Mutating a nanobody against a bacterial PIN domain protein

The target is a putative nucleic acid-binding protein from bacteria that contains a PIN domain: MKIVSNTGPIIALAKIGKLGLLKEIAPEVLIPLTIYRELFAKVGRESQVIDQALADFMRVTEVKEIDPVITIAIAGLDEGEKQAIALASTFSEELVLLLDDRAGRRVAQKLGFSTTGSIGVLLRLKEKGAIENVGLLLSEMRDRGYWLDDKVIEVAKRLAGEND

The starting nanobody, numbered sequentially rather than by an antibody scheme, is: EVQLVESGGGVVQPGGSLRLSCVASRITVSDRDMAWYRQTPGNQRDWLATIFSNGRINYADSVKGRFTVSRDNAKNTVYLQMNSLRPEDTALYYCRDIVRNYWGQGTLVTVSS

Predicted starting complex, target first:
């Protein structure tokens, strides 16, 4: 099973030092080439964590020719979301799209893709015993500039069993 | 077939310098995101530096200020200049085309007194 990811979740997990734990969920994580190049225009110290992951469980992949139906369906999304969904569409095997934006997830789901976000990753990691406290990690993500609504954090804590 | 061939490794005393070369065939390095890694036995590969097709360069903190990546497009070669070498820099050094996932066979650097 593969994960195909957009920029946001990769940066978010890298900033809290948890990017390496993605391999507990999937043996291979793919990012489109254009997203990889964007990452290094935008990130500082996180680029080292990402480049280290590329030596292990992450791969950069060029998006090749895609079905015109896919091209039309993604036309209204930002470039990172377009590239992630386009890359995912070139595989026939089971995969999960890691997208934090609701618009991108909705389009991916209408196209038949399984999706998750950064919060879903953290919940899955806690379920597997790889992390202890989802709420603390979400607070750290927000402290490092990742946009998270207080209500979203509270729902995630409840799902993780941390507010009981 | 694509080949990446590293050279320039050897034995050097602490504080010394070496320049590694990665000569590419069947690809043009100026169009590629190329990286340097190193590996010691029993450990996973450590990323050191990446030179992007647009010329931007990122370094790992462990080598920043001591190692420099450059590219010579006429020779289709990527270089790793290593200064102020330490015993912990002893490793097998690899270059890589990140997107195509081509690796060289490595060149050994030994830093010992």
């Amino acid at each position: 099973m593969k994960i195909v990811s957009n920029t946001g979740p990769i940066i978010a997990l890298a900033k809290i030092g948890k990017l390496g734990l993605l391999k507990e969920i999937a043996p291979e994580v793919l990012i489109p080439l254009t997203i990889y190049r964007e990452l290094f225009a935008k990130v500082g110290r996180e680029s080292q964590v990402i480049d280290q992951a590329l030596a292990d469980f992450m791969r950069v992949t060029e998006v090749k020719e895609i079905d015109p139906v896919i091209t039309i369906a993604i036309a209204g999304l930002d470039e990172g979301e377009k590239q992630a969904i386009a890359l995912a569409s070139t595989f026939s095997e089971e995969l999960v799209l890691l997208l934090d934006d609701r618009a991108g997830r909705r389009v991916a789901q209408k196209l038949g893709f399984s999706t998750t976000g950064s919060i879903g990753v953290l919940l899955r990691l806690k379920e597997k015993g790889a992390i202890e406290n989802v709420g603390l990690l979400l607070s750290e993500m927000r402290d490092r500039g990742y946009w998270l609504d207080d209500k979203v954090i509270e729902v995630a804590k409840r799902l993780a069993g941390e507010n009981d | 077939e694509v080949q990446l061939v590293e050279s320039g490794g050897g034995v050097v005393q602490p504080g010394g310098s070496l320049r590694l070369s990665c000569v590419a065939s069947r690809i043009t390095v100026s169009d590629r995101d190329m990286a340097w890694y190193r590996q010691t036995p029993g450990n996973q590969r450590d990323w050191l530096a990446t030179i992007f097709s647009n010329g931007r360069i990122n370094y790992a903190d462990s080598v920043k200020g001591r190692f420099t990546v450059s590219r010579d497009n006429a020779k289709n070669t990527v270089y790793l200049q290593m200064n102020s070498l330490r015993p912990e820099d002893t490793a097998l050094y690899y270059c890589r085309d990140i997107v195509r996932n081509y690796w060289g066979q490595g060149t050994l650097v030994t830093v010992s007194s």

All structures and effects on binding described here are computed, not measured.

What happens with Thr50Ile/Tyr59Ser in CDR2, where the threonine grazes target Tyr36 and Asp51 and the tyrosine grazes target Gln48? The pair is expected to reduce affinity, and the variant has no reliable binding mode. Such light contacts do not explain the loss. The starting design remains the incumbent, the best so far, on which each step builds.

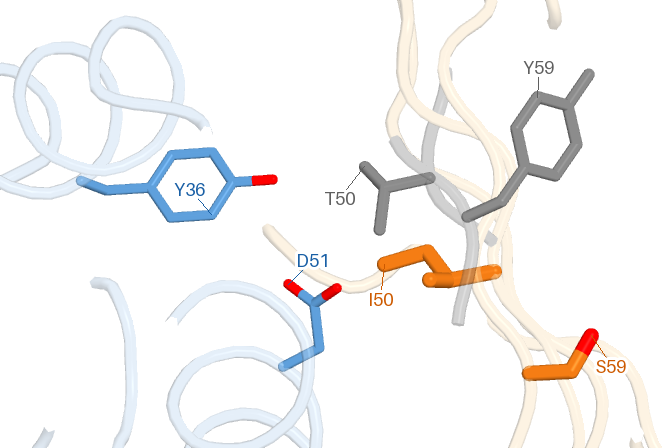
Thr50Ile/Tyr59Ser near target Tyr36 and Asp51, with old side chains gray, new ones orange and target residues blue. These views use one predicted model apiece and draw its polar contacts as dashes; the text goes by what most predictions agree on, which may be fewer bonds.

How does Arg56Leu/Asn58Thr fare, given that both original residues rest on target Phe40, and the arginine also hydrogen-bonds to its backbone and touches target Ala41? The calculation disfavors it and leaves its placement uncertain. Leucine's side chain cannot donate a hydrogen bond, which may contribute.

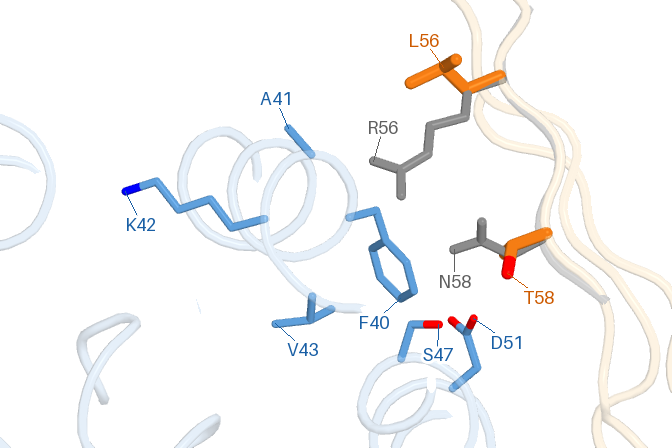
Arg56Leu/Asn58Thr overlaid on the incumbent's pose near target Phe40 and Ala41.

In CDR3, what follows from Val99Gln/Asn101Asp, at positions touching target Leu33 and Arg59, respectively? Predicted affinity falls, and no dependable complex emerges. Aspartate could in principle pair with the arginine, but polar glutamine may be a poor neighbor for the leucine.

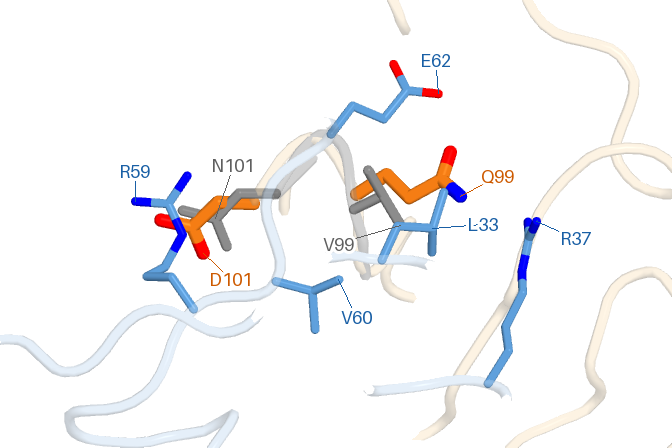
Val99Gln/Asn101Asp overlaid on the incumbent's pose near target Leu33 and Arg59.

What about Ser53Pro/Val99Thr, replacing a CDR2 serine that brushes target Arg37 and the valine on target Leu33? This step is disfavored, with no trustworthy pose. Proline may strain the loop, or threonine's hydroxyl may suit the nonpolar contact poorly.

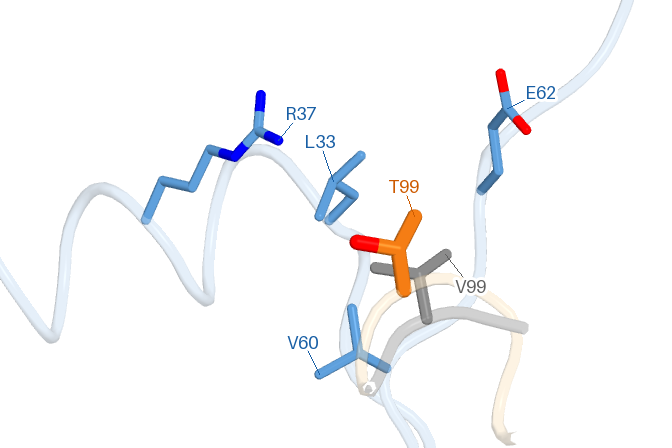
Val99Thr near target Leu33 and Val60.

Does Tyr59His alone matter, where the tyrosine only skims target Gln48? Expected affinity is about the same, so the incumbent stays. Histidine skims the same residue, suggesting that either ring contributes little directly.

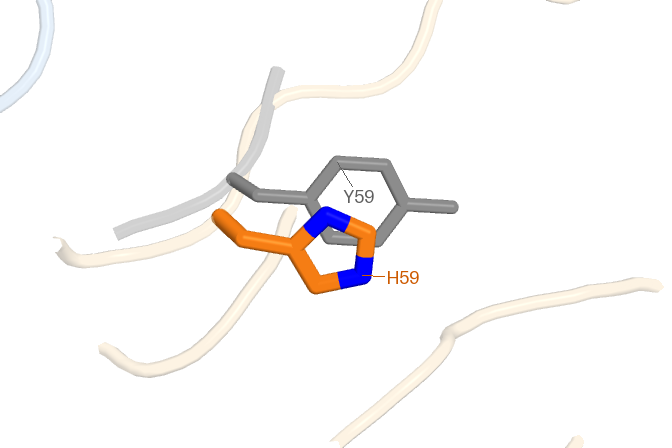
Tyr59His, with no target residue close enough to draw.

How does Tyr59Leu/Val99Tyr compare, changing that same tyrosine and the valine against target Leu33? It is expected to reduce affinity, and its contacts cannot be assigned with confidence. A bulky ring at binder position 99 may crowd the interface, though the leucine could share responsibility.

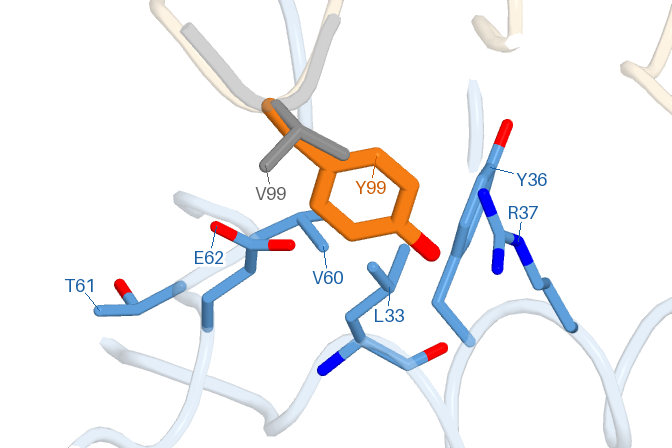
Val99Tyr overlaid on the incumbent's pose near target Leu33 and Glu62.

What does Arg56Lys/Asn58Val do at the two CDR2 positions resting on target Phe40? The calculation disfavors the pair and finds no convincing arrangement. Keeping the positive charge is not enough here, perhaps because arginine's shape matters or because branched valine fits poorly.

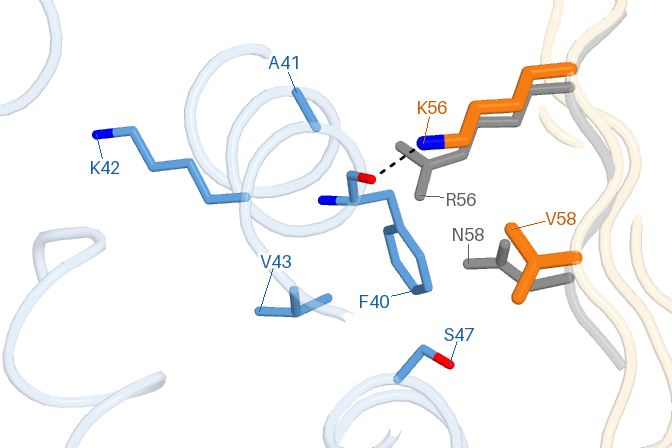
Arg56Lys/Asn58Val near target Phe40, Ala41 and Ser47.

And Asp31Trp/Asn58Ile, where the CDR1 aspartate lightly touches target Arg37 and the asparagine lies on target Phe40? Affinity is expected to drop, with the pose unresolved. Threonine, valine and isoleucine all branch near the backbone, a shape that may not suit binder position 58, although each comes with another mutation.

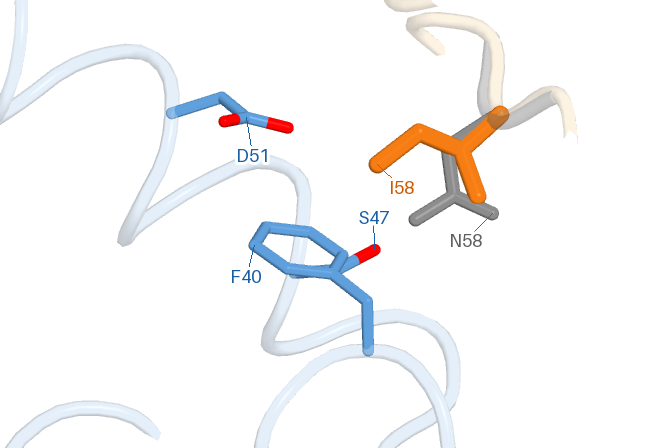
Asn58Ile overlaid on the incumbent's pose near target Phe40 and Ser47.

Binder Asp33 forms a salt bridge with target Arg37 and touches target Tyr36, while binder Phe52 sits against target Tyr36 and Phe40. What is the effect of Asp33Thr/Phe52Tyr? It is disfavored, and the nanobody cannot be placed reliably. Loss of the charge pair is a plausible cause.

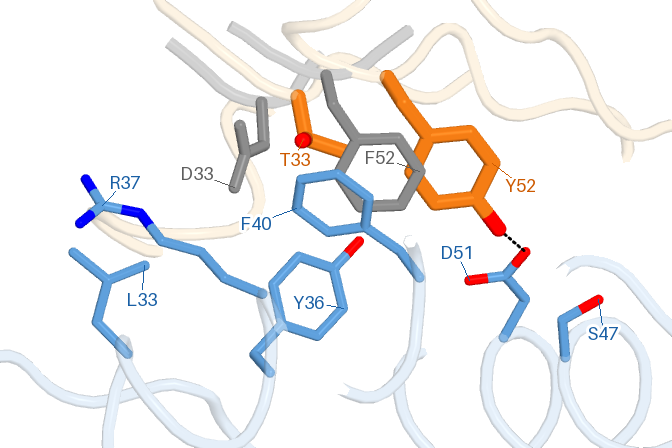
Asp33Thr/Phe52Tyr near target Tyr36, Arg37 and Phe40.

What comes of Asp31Glu, which lengthens the acid that brushes target Arg37? The calculation is essentially indifferent, and the mutation is not kept. Glutamate makes no persistent target contact, consistent with a peripheral position.

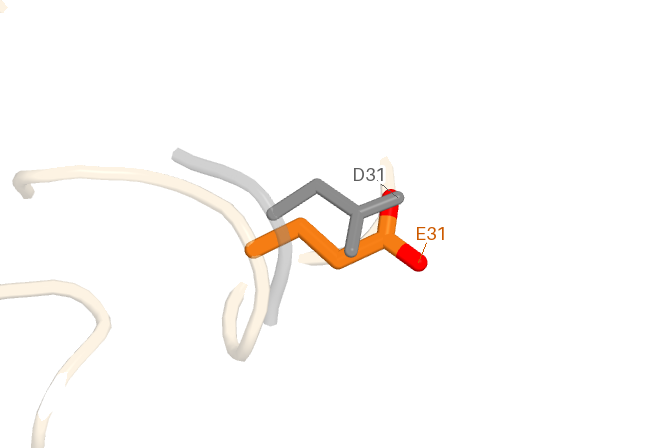
Asp31Glu, with no target residue close enough to draw.

How does Asp33Leu/Ile98Arg perform, replacing the partner of target Arg37 and a CDR3 isoleucine nestled against target Tyr36 and Val60? Reduced affinity is expected, with no clear binding mode. Removing the salt bridge and putting a charge on a nonpolar patch could both be costly.

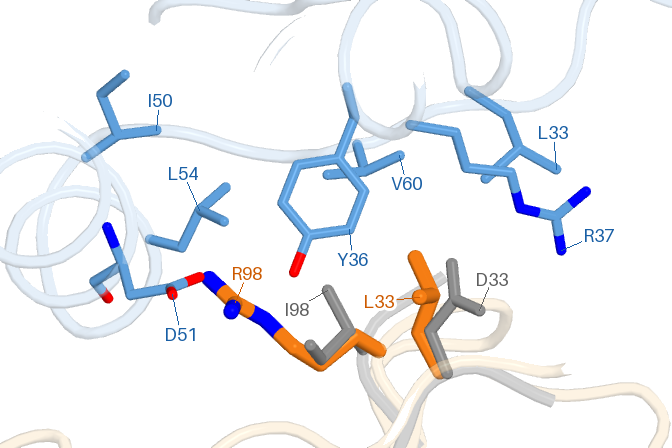
Asp33Leu/Ile98Arg overlaid on the incumbent's pose near target Tyr36, Arg37 and Val60.

What about Asp33Lys/Phe52Trp, at the salt bridge to target Arg37 and the contact with target Tyr36 and Phe40? The calculation disfavors it, and the geometry remains doubtful. Lysine may repel the arginine, and tryptophan may be too large.

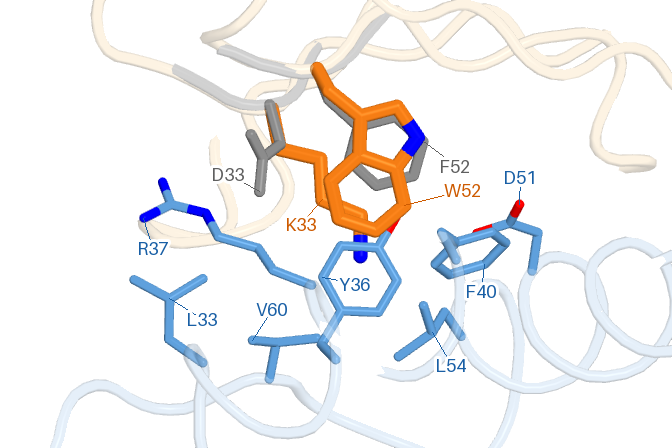
Asp33Lys/Phe52Trp overlaid on the incumbent's pose near target Tyr36, Arg37 and Phe40.

What happens with Phe52Met/Asn54Trp, where the phenylalanine meets target Tyr36 and Phe40 and the asparagine has no lasting contact? The pair is expected to enhance affinity greatly and becomes the incumbent. Binder Met52 lies against target Phe40, and binder Trp54 against target Arg37. Binder Asp33, Thr50 and Arg56 gain hydrogen bonds to target Tyr36, Asp51 and Ser47, respectively, while binder Arg100 loses its salt bridge to target Glu62. An indole is a good partner for arginine's flat, charged end, and flexible methionine may let the loop settle, but their contributions cannot be separated.

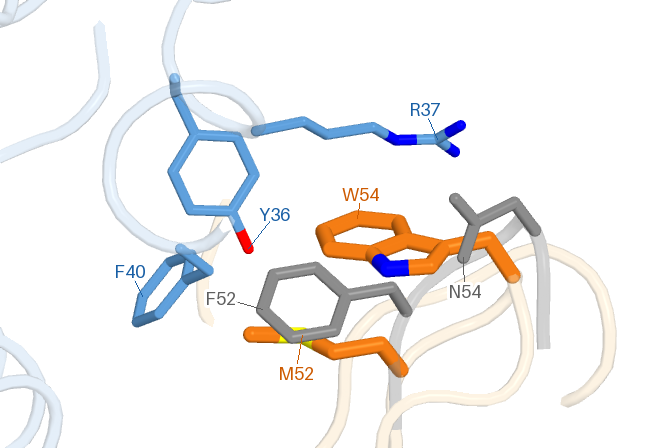
Phe52Met/Asn54Trp near target Tyr36, Arg37 and Phe40.

How does Arg96Gln fare in CDR3, where the arginine hydrogen-bonds to the backbone of target Leu54? It is strongly disfavored and yields no credible pose. This single mutation shows that the position matters to the prediction; glutamine may be too short to keep the bond and too small to compensate by packing.

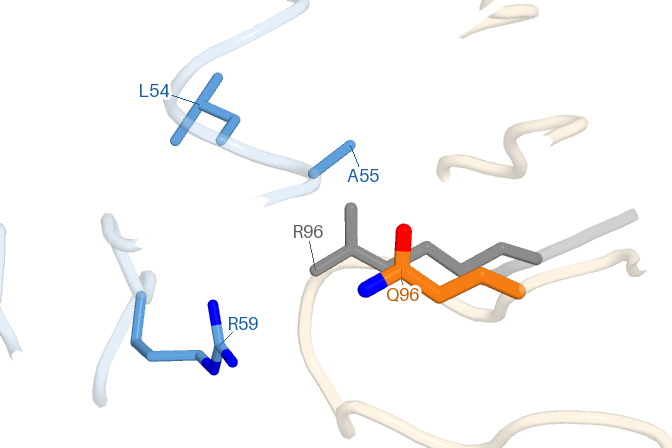
Arg96Gln near target Leu54, Ala55 and Arg59.

What does Asn58Lys/Arg96Tyr do, with the asparagine now hydrogen-bonded to target Ser47 and the arginine to the backbone of target Leu54? The calculation strongly favors it, and both mutations join the incumbent. Binder Lys58 keeps the bond to target Ser47, lies along target Phe40 and hydrogen-bonds to the backbones of target Phe40 and Val43. Binder Tyr96 rests on target Leu54. Elsewhere, binder Tyr37 bonds to the backbone of target Asp51, and binder Thr50 and Met52 gain packing against target Phe40 and Tyr36, respectively, while binder Asp33, Arg56 and Tyr59 lose hydrogen bonds. Lysine's reach probably suits the backbone carbonyls, and tyrosine may supply packing while removing a positive charge near target Arg59. Either or both could drive the gain.

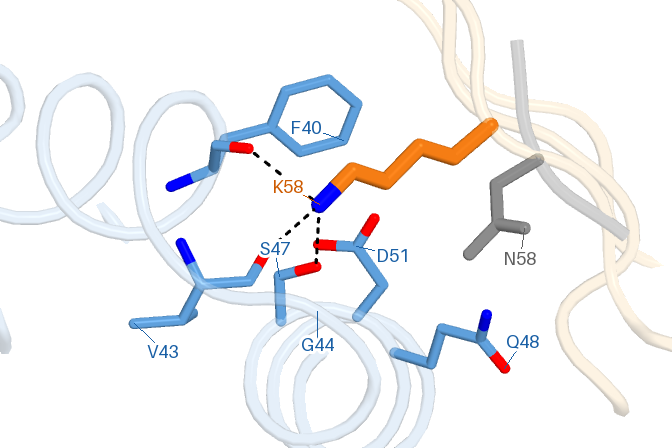
Asn58Lys near target Phe40, Val43 and Ser47.

What follows from Asp33Thr/Tyr96Trp, replacing the acid paired with target Arg37 and the ring on target Leu54? A large reduction in affinity is expected, with no reliable complex, so the incumbent stands. The lost salt bridge is again a suspect, though tryptophan may also overfill its site.

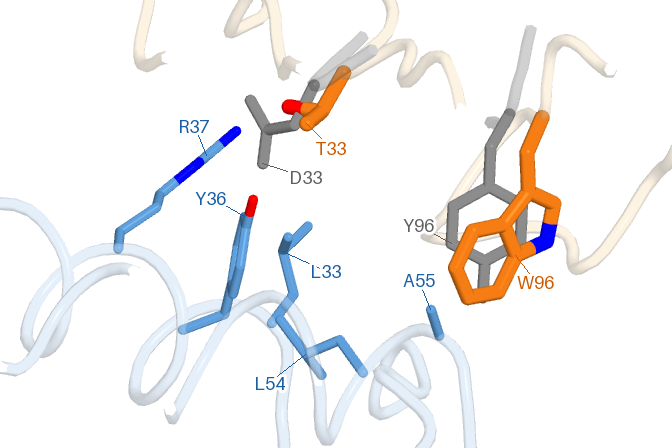
Asp33Thr/Tyr96Trp near target Arg37 and Leu54.

How does Val99Ala compare, trimming the side chain against target Leu33? It is expected to enhance affinity and is kept. Alanine touches target Leu33 and Glu62, and binder Arg100 regains its salt bridge to that glutamate, while binder Arg56 loses a hydrogen bond to the backbone of target Ala41. The smaller side chain may let CDR3 sit closer.

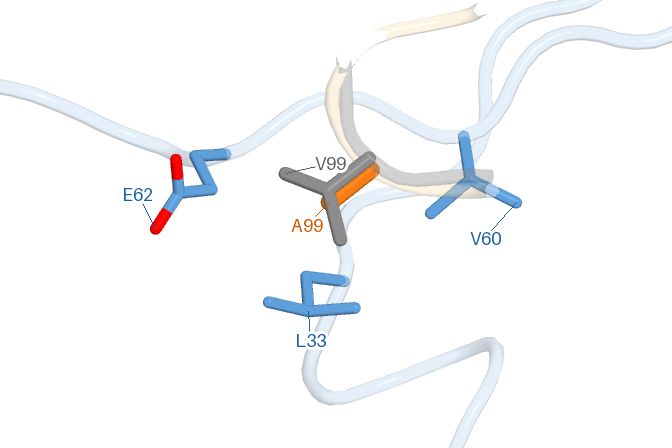
Val99Ala near target Leu33, Val60 and Glu62.

The best design, strongly favored over the start and with a confidently predicted interface, carries Phe52Met/Asn54Trp/Asn58Lys/Arg96Tyr/Val99Ala: EVQLVESGGGVVQPGGSLRLSCVASRITVSDRDMAWYRQTPGNQRDWLATIMSWGRIKYADSVKGRFTVSRDNAKNTVYLQMNSLRPEDTALYYCYDIARNYWGQGTLVTVSS

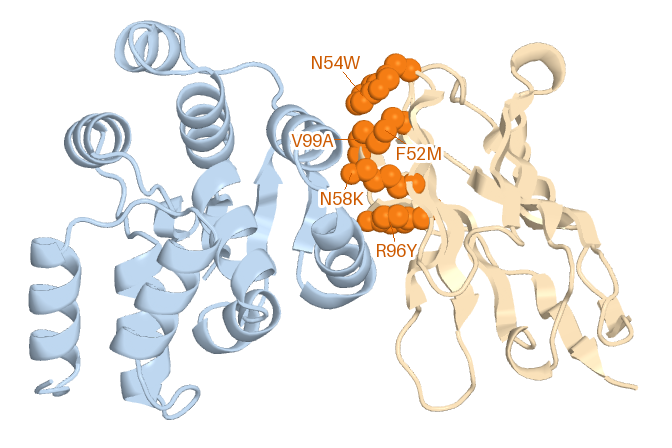
The final complex, with the target pale blue, the binder pale orange and side chains that differ from the start as orange spheres.

Against this largely helical site, the predictions favor a binder that surrounds target Tyr36, Arg37 and Phe40. That means an acid at binder position 33 and an aromatic ring at 54 for the arginine, flexible methionine at 52 against the rings, and a long hydrogen-bond donor at 58 reaching the target backbone, with binder Thr50 and Arg56 alongside. These preferences all rest on paired mutations.

In CDR3, the predictions favor tyrosine at 96 against target Leu54, nonpolar isoleucine at 98 against target Tyr36, Leu54 and Val60, and small alanine at 99, with binder Arg100 pairing with target Glu62. Framework Tyr37, Gln44, Arg45, Trp47 and Trp103 contact the target helix from Gln48 to Asp56, but are untested by mutation. Binder positions 31 and 59 gain nothing from the single swaps tried. The clearest thing to avoid is glutamine at binder position 96. With less certainty, the predictions also argue against losing the acid at 33, larger rings at 52, side chains branched near the backbone at 58, tryptophan at 96, arginine at 98, and polar or bulky residues at 99.